Designing a minibinder against a mandelate racemase family protein

The target is a mandelate racemase/muconate lactonizing enzyme C-terminal domain-containing protein from Streptomycetaceae: MIAVELATARVSGRTRWDVLRLRDRDGAVGLGEYSDAGDGAARLWPGLAARLADGVEVATVLAELDQLATGPDRFTVLTVRGGLEQAATDLAARRAGQPLWRWLGGRAPRPVRRYANLNRALRHRTPEEFGEVAAAALATGYTALKCAPFDGLAPDERLRGGLDRARAVRRAAPGAELMVDVHGLLTLDQVLSAAGELAGLGLRWLEDAVAPDDPAGLAAVHAADIAPLAGGEFATAPEQVGPALRSGRLAWLLPDVKHAGGPTAARRLAEEALAAGAGVSLHSPSGPVATAAGLHLAAALGPSVETEFAFGEAAWRRLSVSPAESPDGPWITPPDGPGLGLDLDPAHWTVTSPTPAARRDLHRSSR

The starting design is a minibinder of 77 residues: KLTREDKISFALFFYRELLDDDDDDDDDDPFDEEERNKAIKELKEFVEALLTGDEKKLGEFNFDNDLFLIAYEKFFR

Predicted starting complex, target first:
């Protein structure tokens, strides 16, 4: 007997944070973020909420979502599953009186290294603006920065315009660790033709220049000696990335606790990468709830696991939760307290219940 | 109360909003022209300090409550 509530924060014209609240009979609340699930996510919640209100175990509903995660809806279903598993895990840890990192089997709290994702701070995406946002991230205390410089450019301008943007970041941040995310927007020939210029940036990693499940493409880009290769933000199971990791051609795995389908799958992915000798940095262009879940998971996995952090997207982000996010330069520690160690600040979130119309339809179909 | 990260995030957001020249300066603009020009000047100096790494000037920049409250109401409502 669990009530479902949906909490939404409107972050920008591009971004919305979507958070699930699970309330048990005792009034305890677990939180899970399913941001970036796509428009279809709203249609899933009425049926899921009805199942949980009828007393169906969360584990059973998670298994049903695994069965539904097929075809074109797979990404949305698994991201909603990710939110549900986060919330259930938070609720369980809160009831046990344990911080989530301990609930996940960790032995000690620790600060987690974060890098600044610059993408959501950019408005005009000129090379000058890339440099300004990079400098602002350095002034905040970041020592590592990631940009996606090829986004929003016409195909015939993409390679040159993207390189101009990335160079502007490097000029503004000569001593920082720099990562470039291709978002799969360059062809293999374009990546190879620019290998010297990309290598000249001195990258800590080159992300999604080729899909992790493309062994011929990985081999070709790896042989070009550009930078360590990274990917895996959409991976949901270790077998999807295992060959790339074991070959040594994927040097960084970037699991996302939302898109992997929850903390359990994100953990398995991270453990596969660590066992193969690869680095792990948790993908989190996300709001404070998914980021906190990732921080607890990183702390549980070990001191080498790092996190993405969305820089400059919303000036009020830190205050959208209580206690407020408390980063310390390039470090952020999982919030103290049971579960995630935070609650939503009601001034920043609109809380609703799933619609009753879908619940009535379920009654008709089940009989 | 405001952290260094808060101030930098606010300055980036506010500076970009002030540079928007669409001229929506109707009854909803909370700044008169003199206040707008002062805010733009202060924020340009702050952005310059960011780009040059001038930690002394970054530490001296003061977001007083009146400017912050006016900008907050405009950009977060």
């Amino acid at each position: 007997m669990i009530a479902v509530e949906l909490a939404t924060a409107r972050v920008s014209g591009r971004t919305r944070w979507d958070v699930l609240r699970l309330r048990d009979r005792d009034g305890a609340v677990g939180l899970g973020e399913y941001s970036d699930a796509g428009d279809g996510a709203a249609r899933l919640w009425p049926g899921l909420a009805a199942r949980l209100a009828d007393g169906v175990e969360v584990a059973t509903v998670l298994a049903e979502l695994d069965q539904l995660a097929t075809g074109p809806d797979r990404f949305t279903v698994l991201t909603v599953r990710g939110g549900l598993e986060q919330a259930a895990t938070d609720l369980a840890a809160r009831r046990a009186g344990q911080p989530l990192w301990r609930w996940l089997g960790g032995r000690a709290p620790r600060p987690v290294r974060r890098y600044a994702n610059l993408n959501r701070a950019l408005r005009h995406r000129t090379p000058e603006e890339f440099g300004e946002v990079a400098a602002a991230a350095l002034a905040t205390g970041y020592t590592a920065l990631k940009c996606a410089p090829f986004d929003g450019l016409a195909p015939d301008e993409r390679l040159r315009g993207g390189l101009d943007r990335a160079r502007a970041v490097r000029r503004a941040a000569p001593g920082a660790e720099l990562m470039v995310d291709v978002h799969g927007l360059l062809t293999l020939d374009q990546v190879l033709s620019a290998a010297g210029e990309l290598a000249g940036l001195g990258l800590r990693w080159l992300e999604d220049a080729v899909a992790p499940d493309d062994p011929a493409g990985l081999a070709a880009v790896h042989a070009a000696d550009i930078a360590p290769l990274a990917g895996g933000e959409f991976a949901t199971a270790p077998e999807q990335v295992g060959p790339a990791l074991r070959s040594g051609r994927l040097a960084w795995l970037l699991p996302d606790v939302k898109h992997a389908g929850g903390p359990t799958a994100a953990r398995r992915l991270a453990e596969e990468a660590l066992a193969a000798g690869a680095g792990v940095s948790l993908h989190s262009p996300s709001g404070p709830v998914a980021t906190a879940a990732g921080l607890h998971l990183a702390a549980a996995l070990g001191p080498s696991v790092e996190t993405e952090f969305a820089f400059g997207e919303a000036a009020w982000r830190r205050l959208s939760v209580s206690p407020a996010e408390s980063p310390d330069g390039p470090w952020i520690t999982p919030p103290d307290g049971p579960g995630l160690g935070l609650d939503l600040d009601p001034a920043h979130w609109t809380v609703t219940s799933p619609t009753p119309a879908a619940r009535r339809d379920l009654h008709r179909s089940s009989r | 109360k405001l952290t260094r990260e808060d101030k930098i995030s606010f300055a980036l957001f506010f500076y970009r909003e002030l540079l928007d020249d669409d001229d929506d300066d109707d009854d909803d603009d909370p700044f008169d022209e003199e206040e707008r020009n002062k805010a733009i000047k202060e924020l340009k100096e702050f952005v310059e300090a960011l780009l040059t790494g001038d930690e002394k000037k970054l530490g001296e920049f003061n977001f007083d409550n009146d400017l912050f409250l006016i900008a907050y109401e405009k950009f977060f409502r």

The site on the target includes a helical face running from Glu129 to Thr140, a nearby loop carrying Arg123, Arg114 on a strand, and the stretch from Phe311 to Leu319. It mixes small nonpolar side chains with charged ones. The binder meets it mainly through its first helix, helped by its second helix and both ends of its chain.

All structures and binding effects described here come from computation, and none from measurement. Each trial makes one or more replacements in the reference, meaning the best design so far, and is judged against it.

1. What does p.Leu12Phe/p.Arg16Tyr do in the binder's first helix? The variant is predicted to bind worse, and the starting design remains the reference. There, Leu12 only grazes the target's Ala136, while Arg16 forms a salt bridge with the target's Glu129 and a hydrogen bond to the backbone of Ala121. The variant cannot be placed reliably, so its contacts are unknown. Two aromatic rings a helical turn apart may crowd this face, but neither can be blamed separately.

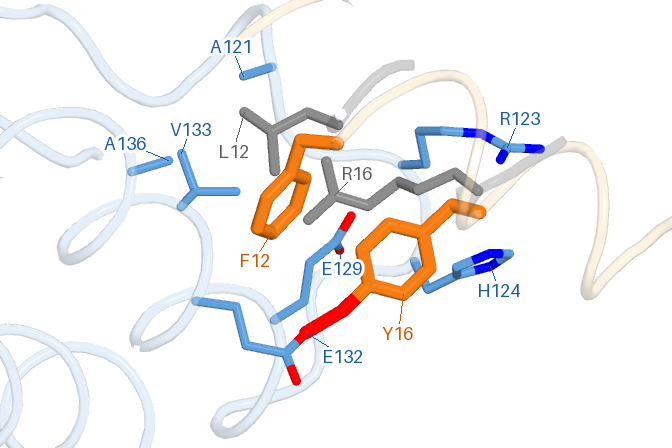
Binder replacements p.Leu12Phe/p.Arg16Tyr near the target's Ala121, Glu129 and Ala136, with old side chains gray, new ones orange and target residues blue. These views use one predicted model apiece and draw its polar contacts as dashes; only those that persist from model to model count as bonds in the text.

2. How does p.Ser9Ile, in the same helix, compare? This design is expected to be a stronger binder and becomes the reference. The small, polar Ser9 hardly reaches the target's Phe311, Gly312 and Ala315, whereas isoleucine packs against all three. The binder's Leu51 also gains contact with the target's Ala135. An aromatic ring, a glycine and an alanine present a largely nonpolar surface, which the longer hydrocarbon side chain probably covers better.

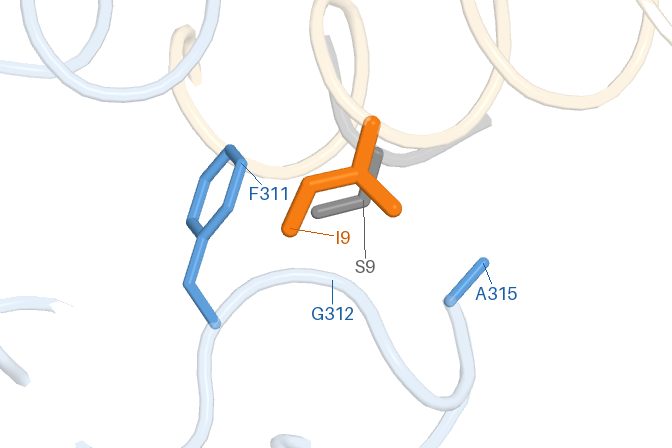
Binder replacement p.Ser9Ile beside the target's Phe311, Gly312 and Ala315.

3. What follows from p.Ile9Tyr/p.Glu17Asp? Predicted binding is worse, so Ile9 and Glu17 stay. No dependable model of the complex emerges. Tyrosine may be too bulky or too polar for the patch around the target's Phe311 that isoleucine covers. However, aspartate also shortens a side chain that only just reaches the target's Arg123, and it favors helices less than glutamate does, so either replacement could contribute.

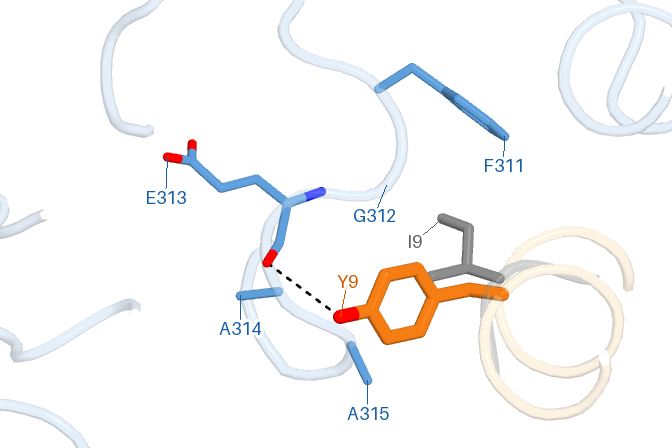
Binder replacement p.Ile9Tyr with the target's residues Phe311 to Ala315.

4. Does p.Glu17Phe/p.Asn37Lys, spanning the first and second helices, make a difference? Binding is predicted to be about the same, and neither replacement is kept. Phe17 gives up glutamate's faint contact with the target's Arg123, and position 37 has no lasting contact with either side chain. Elsewhere, the binder's Leu12 gains packing against the target's Phe311, while its Arg16 stops packing against Glu129 and lies near the like-charged Arg123. These shifts may offset one another.

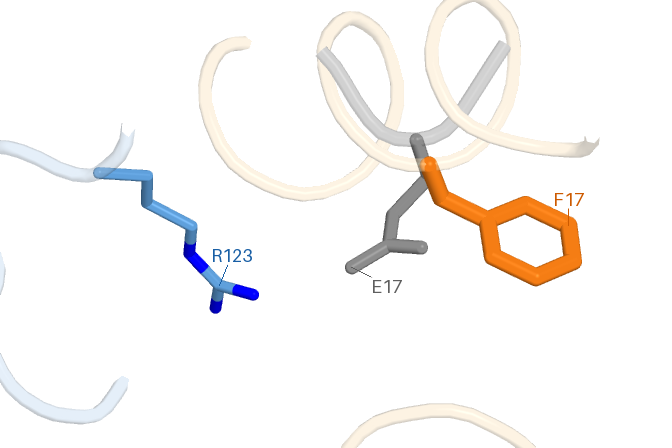
Binder replacement p.Glu17Phe near the target's Arg123.

5. What happens with p.Leu12Gln/p.Tyr15Arg, both in the first helix? The result is expected to be a much weaker binder and is set aside. In the reference, Leu12 rests against the target's Ala136 and Tyr15 brushes Glu132. The variant has no trustworthy placement. A polar amide is plausibly a poor substitute for leucine against an alanine methyl group, and any attraction between arginine and Glu132 does not rescue the pair. The share of each replacement is unknown.

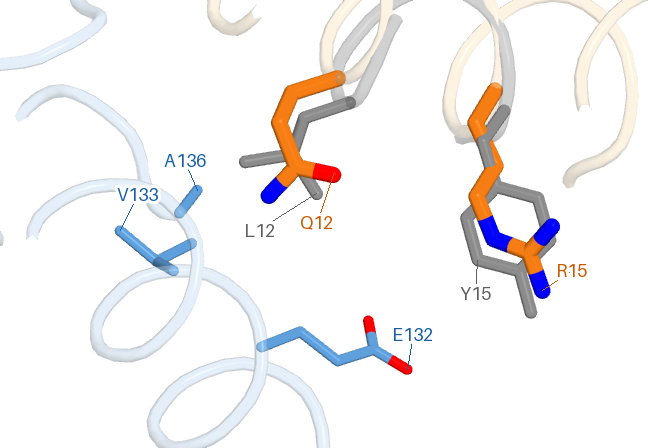
Binder replacements p.Leu12Gln/p.Tyr15Arg with the target's Glu132, Val133 and Ala136.

6. How does the binder take p.Glu5Asp/p.Leu50Phe, one in each of its first two helices? It is predicted to bind worse, leaving the reference as it is. Glu5 forms a salt bridge with the target's Arg114 and packs against Thr140, while Leu50 lies on Ala135 and Ala136. The variant's position on the target is uncertain. Aspartate keeps the charge but may fall short of Arg114, and phenylalanine may be too large to sit against the two alanines.

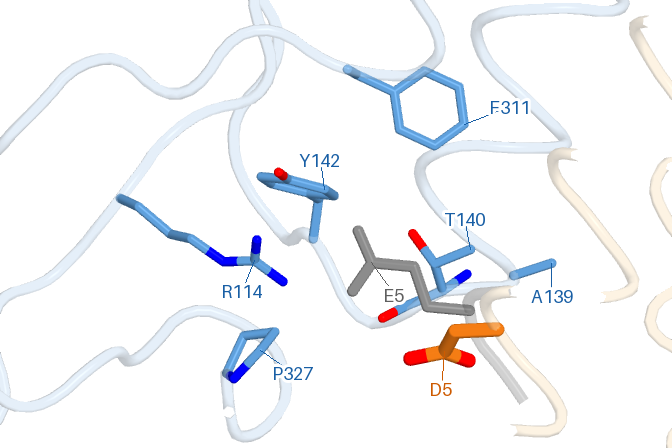
Binder replacement p.Glu5Asp among target residues including Arg114, Thr140 and Tyr142.

7. And what of p.Glu5Leu by itself? This variant is predicted to bind far worse, and Glu5 stays. Again the complex cannot be modelled with confidence, but here a single replacement is responsible. Leucine could offer nonpolar surface to the target's Thr140, yet it cannot pair with Arg114. Together with the aspartate trial, this suggests that position 5 needs a negative charge, and possibly the full reach of glutamate.

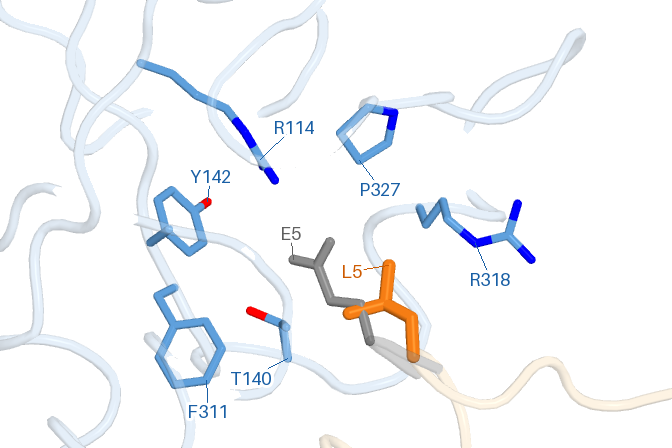
Binder replacement p.Glu5Leu with target residues including Arg114, Thr140 and Phe311.

8. What comes of p.Arg16Tyr/p.Glu73Lys, in the first and fourth helices? The pair is predicted to bind better, and both replacements enter the reference. Arg16 gives up salt bridges with the target's Glu129 and Glu132 and its hydrogen bond to the Ala121 backbone. Tyr16 instead packs against Arg123 and Glu129 and hydrogen-bonds to Glu132, while the binder's Leu51 loses contact with Ala135. A neutral ring with a hydroxyl may suit a spot bordered by both charges. Position 73 makes no lasting contact before or after, but the charge reversal could still matter. Tyr16 also appears in the first trial, alongside Phe12 and without Ile9 or Lys73, so its value may depend on context.

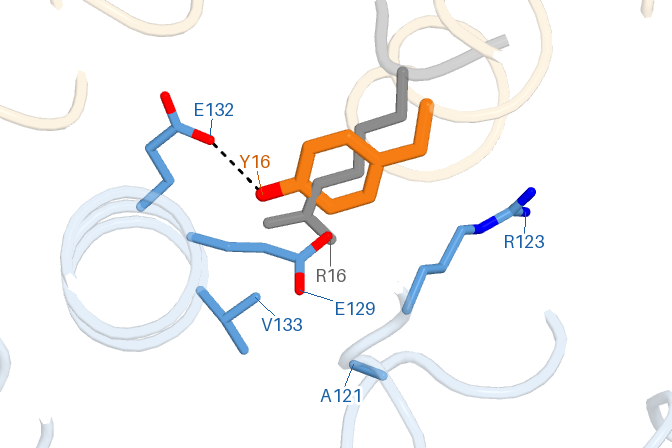
Binder replacement p.Arg16Tyr with the target's Ala121, Arg123, Glu129, Glu132 and Val133.

9. Does p.Lys1Tyr, at the start of the binder's chain, change matters? Expected binding is essentially unchanged, and Lys1 is retained. Either residue hydrogen-bonds to the target's Arg318 through its own backbone, which probably explains why the side chain matters little. The binder's Leu51 regains contact with the target's Ala135, without an evident benefit.

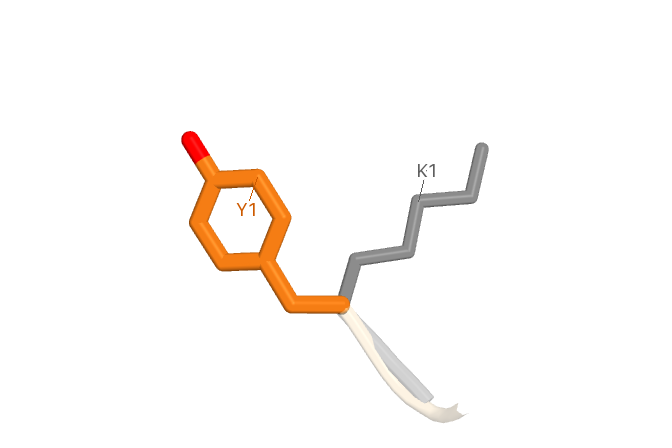
Binder replacement p.Lys1Tyr, with no target residue close enough to be drawn.

10. What is the effect of p.Phe10Tyr/p.Asp20Glu in the first helix? A weaker binder is expected, so neither is adopted. Glu20 preserves the salt bridge to the target's Arg123 and the hydrogen bond to His124 that Asp20 makes. Tyr10, in contrast, loses phenylalanine's packing against the target's Ala315. That makes the added hydroxyl the likelier cause, although a cost from the longer acid cannot be excluded.

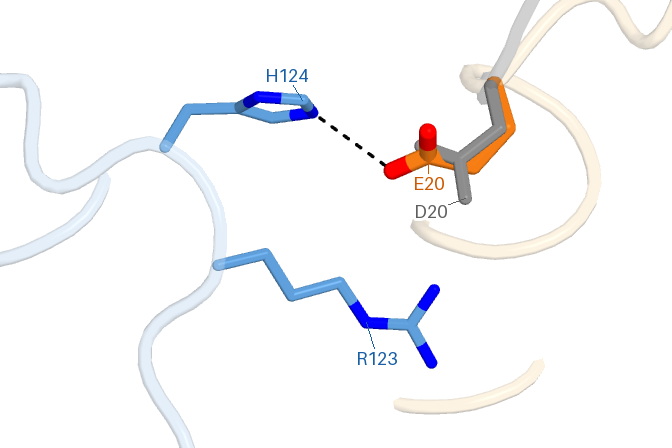
Binder replacement p.Asp20Glu beside the target's Arg123 and His124.

11. Where does p.Ile8Thr/p.Tyr72Ile, in the first and fourth helices, lead? The design is predicted to bind much worse and is dropped. In the reference, Ile8 packs against the target's Ala136 and Ala139, while Tyr72 skims Leu319. No reliable arrangement is found for the variant. Threonine is smaller and more polar than isoleucine and probably covers the alanines poorly, though losing Tyr72 could also disturb the binder's own fold.

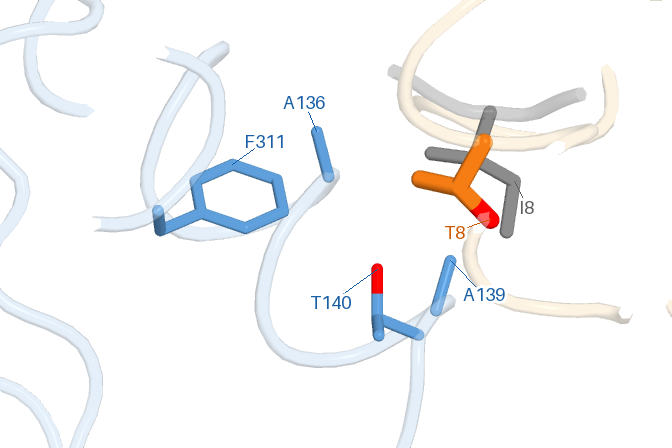
Binder replacement p.Ile8Thr with the target's Ala136, Ala139, Thr140 and Phe311.

12. What about p.Arg4Tyr/p.Phe76Leu, near opposite ends of the binder? This combination is expected to be a stronger binder and becomes the reference. Arg4's hydrogen bond to the backbone of the target's Ala139 gives way to a glancing contact from Tyr4. Leu76 packs against the target's Ala315 and Trp316, as phenylalanine does. The binder's Ile8 shifts from Ala139 to Thr140, and its Tyr16 gains packing against Val133. The first helix may be seated more favorably, but the contacts do not clearly explain the gain or assign it to either replacement.

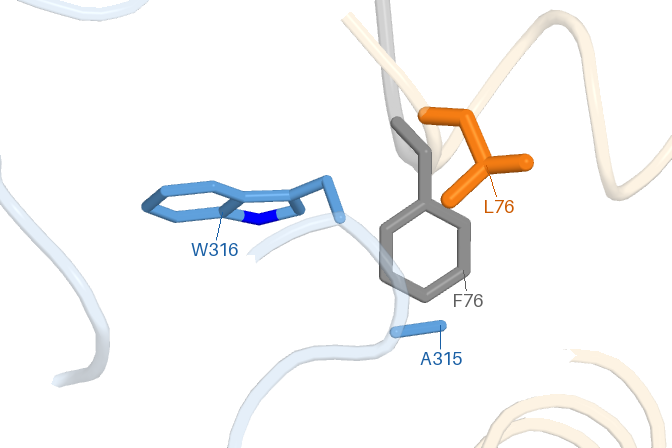
Binder replacement p.Phe76Leu beside the target's Ala315 and Trp316.

13. How does p.Phe10Leu/p.Leu50Ile, in the first two helices, fare? Far worse binding is predicted, and the reference stands. Leu10 still meets the target's Ala315, and Ile50 keeps Ala135 and Ala136 while adding Ala139. The binder's Phe13 also gains contact with Gly312 and Ala314. However, its Ile8 loses the target's Thr140, and both Leu12 and Tyr16 lose Val133. Even these conservative replacements seem to shift the first helix away from useful packing, though which one does so is unresolved.

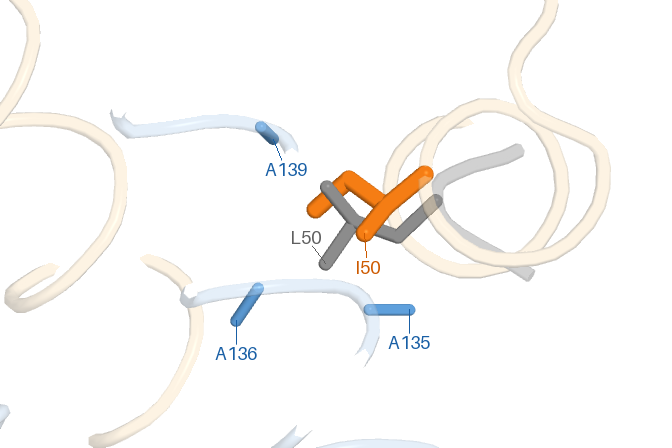
Binder replacement p.Leu50Ile with the target's Ala135, Ala136 and Ala139.

14. What does p.Thr3Tyr do in the binder's opening loop? It is expected to give a much weaker binder, so Thr3 stays. Threonine scarcely meets the target's Arg318, whereas tyrosine packs against Arg318 and Pro327 and hydrogen-bonds to the Pro327 backbone. The binder's Ile8 gains Ala139, and its Phe13 gains Gly312 and Glu313. Meanwhile, its Lys1 loses the backbone hydrogen bond to Arg318, Phe10 loses Ala315, and Tyr16 loses Val133. The large ring apparently makes local contacts at the cost of displacing the binder.

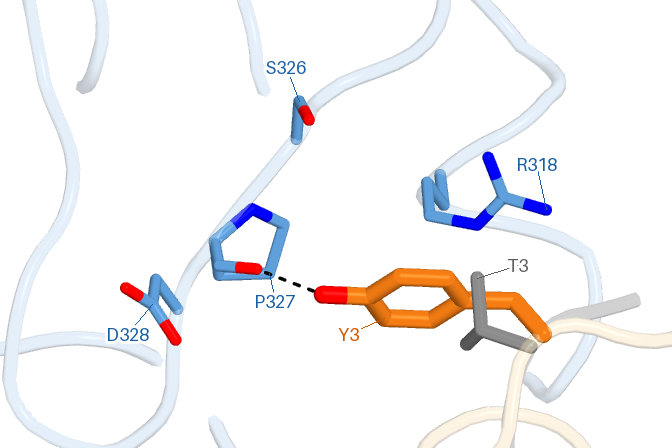
Binder replacement p.Thr3Tyr with the target's Arg318, Ser326, Pro327 and Asp328.

The best design overall comes from trial 12 and carries p.Arg4Tyr/p.Ser9Ile/p.Arg16Tyr/p.Glu73Lys/p.Phe76Leu. It is predicted to bind far better than the starting design, with a confidently modelled interface.

Its sequence is: KLTYEDKIIFALFFYYELLDDDDDDDDDDPFDEEERNKAIKELKEFVEALLTGDEKKLGEFNFDNDLFLIAYKKFLR

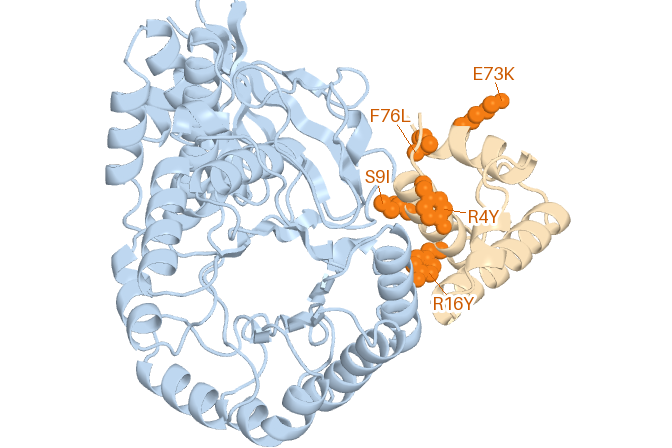
The whole final complex, with the target pale blue, the binder pale orange and side chains that differ from the start as orange spheres.

For this target, the predictions favor a first helix with nonpolar packing in the middle and acidic side chains toward each end. The binder's Glu5 pairs with the target's Arg114, Asp6 with Arg318, and Glu17 and Asp20 with Arg123. Of these, Glu5 has the clearest support, while Glu17 seems more dispensable.

Medium-sized aliphatic side chains suit the nonpolar surfaces: the binder's Ile9 on the target's Phe311, Gly312 and Ala315, Ile8 on Ala136 and Thr140, Leu12 on Val133, Leu50 and Leu51 around Ala135, and Leu76 on Ala315 and Trp316. Among the binder's aromatics, Phe10 covers Ala315, Phe13 lies against Arg123, and Tyr16 combines packing with a hydrogen bond to Glu132. Only Ile9 has its benefit shown by a single replacement.

The predictions argue against removing the charge at binder position 5 or placing a bulky ring at position 3. With less certainty, since these replacements come in pairs, they also disfavor polar side chains at 8 and 12, tyrosine at 9, and departures from Phe10 and Leu50. Above all, they favor keeping the first helix seated against Val133 and Ala315 over adding contacts that move it.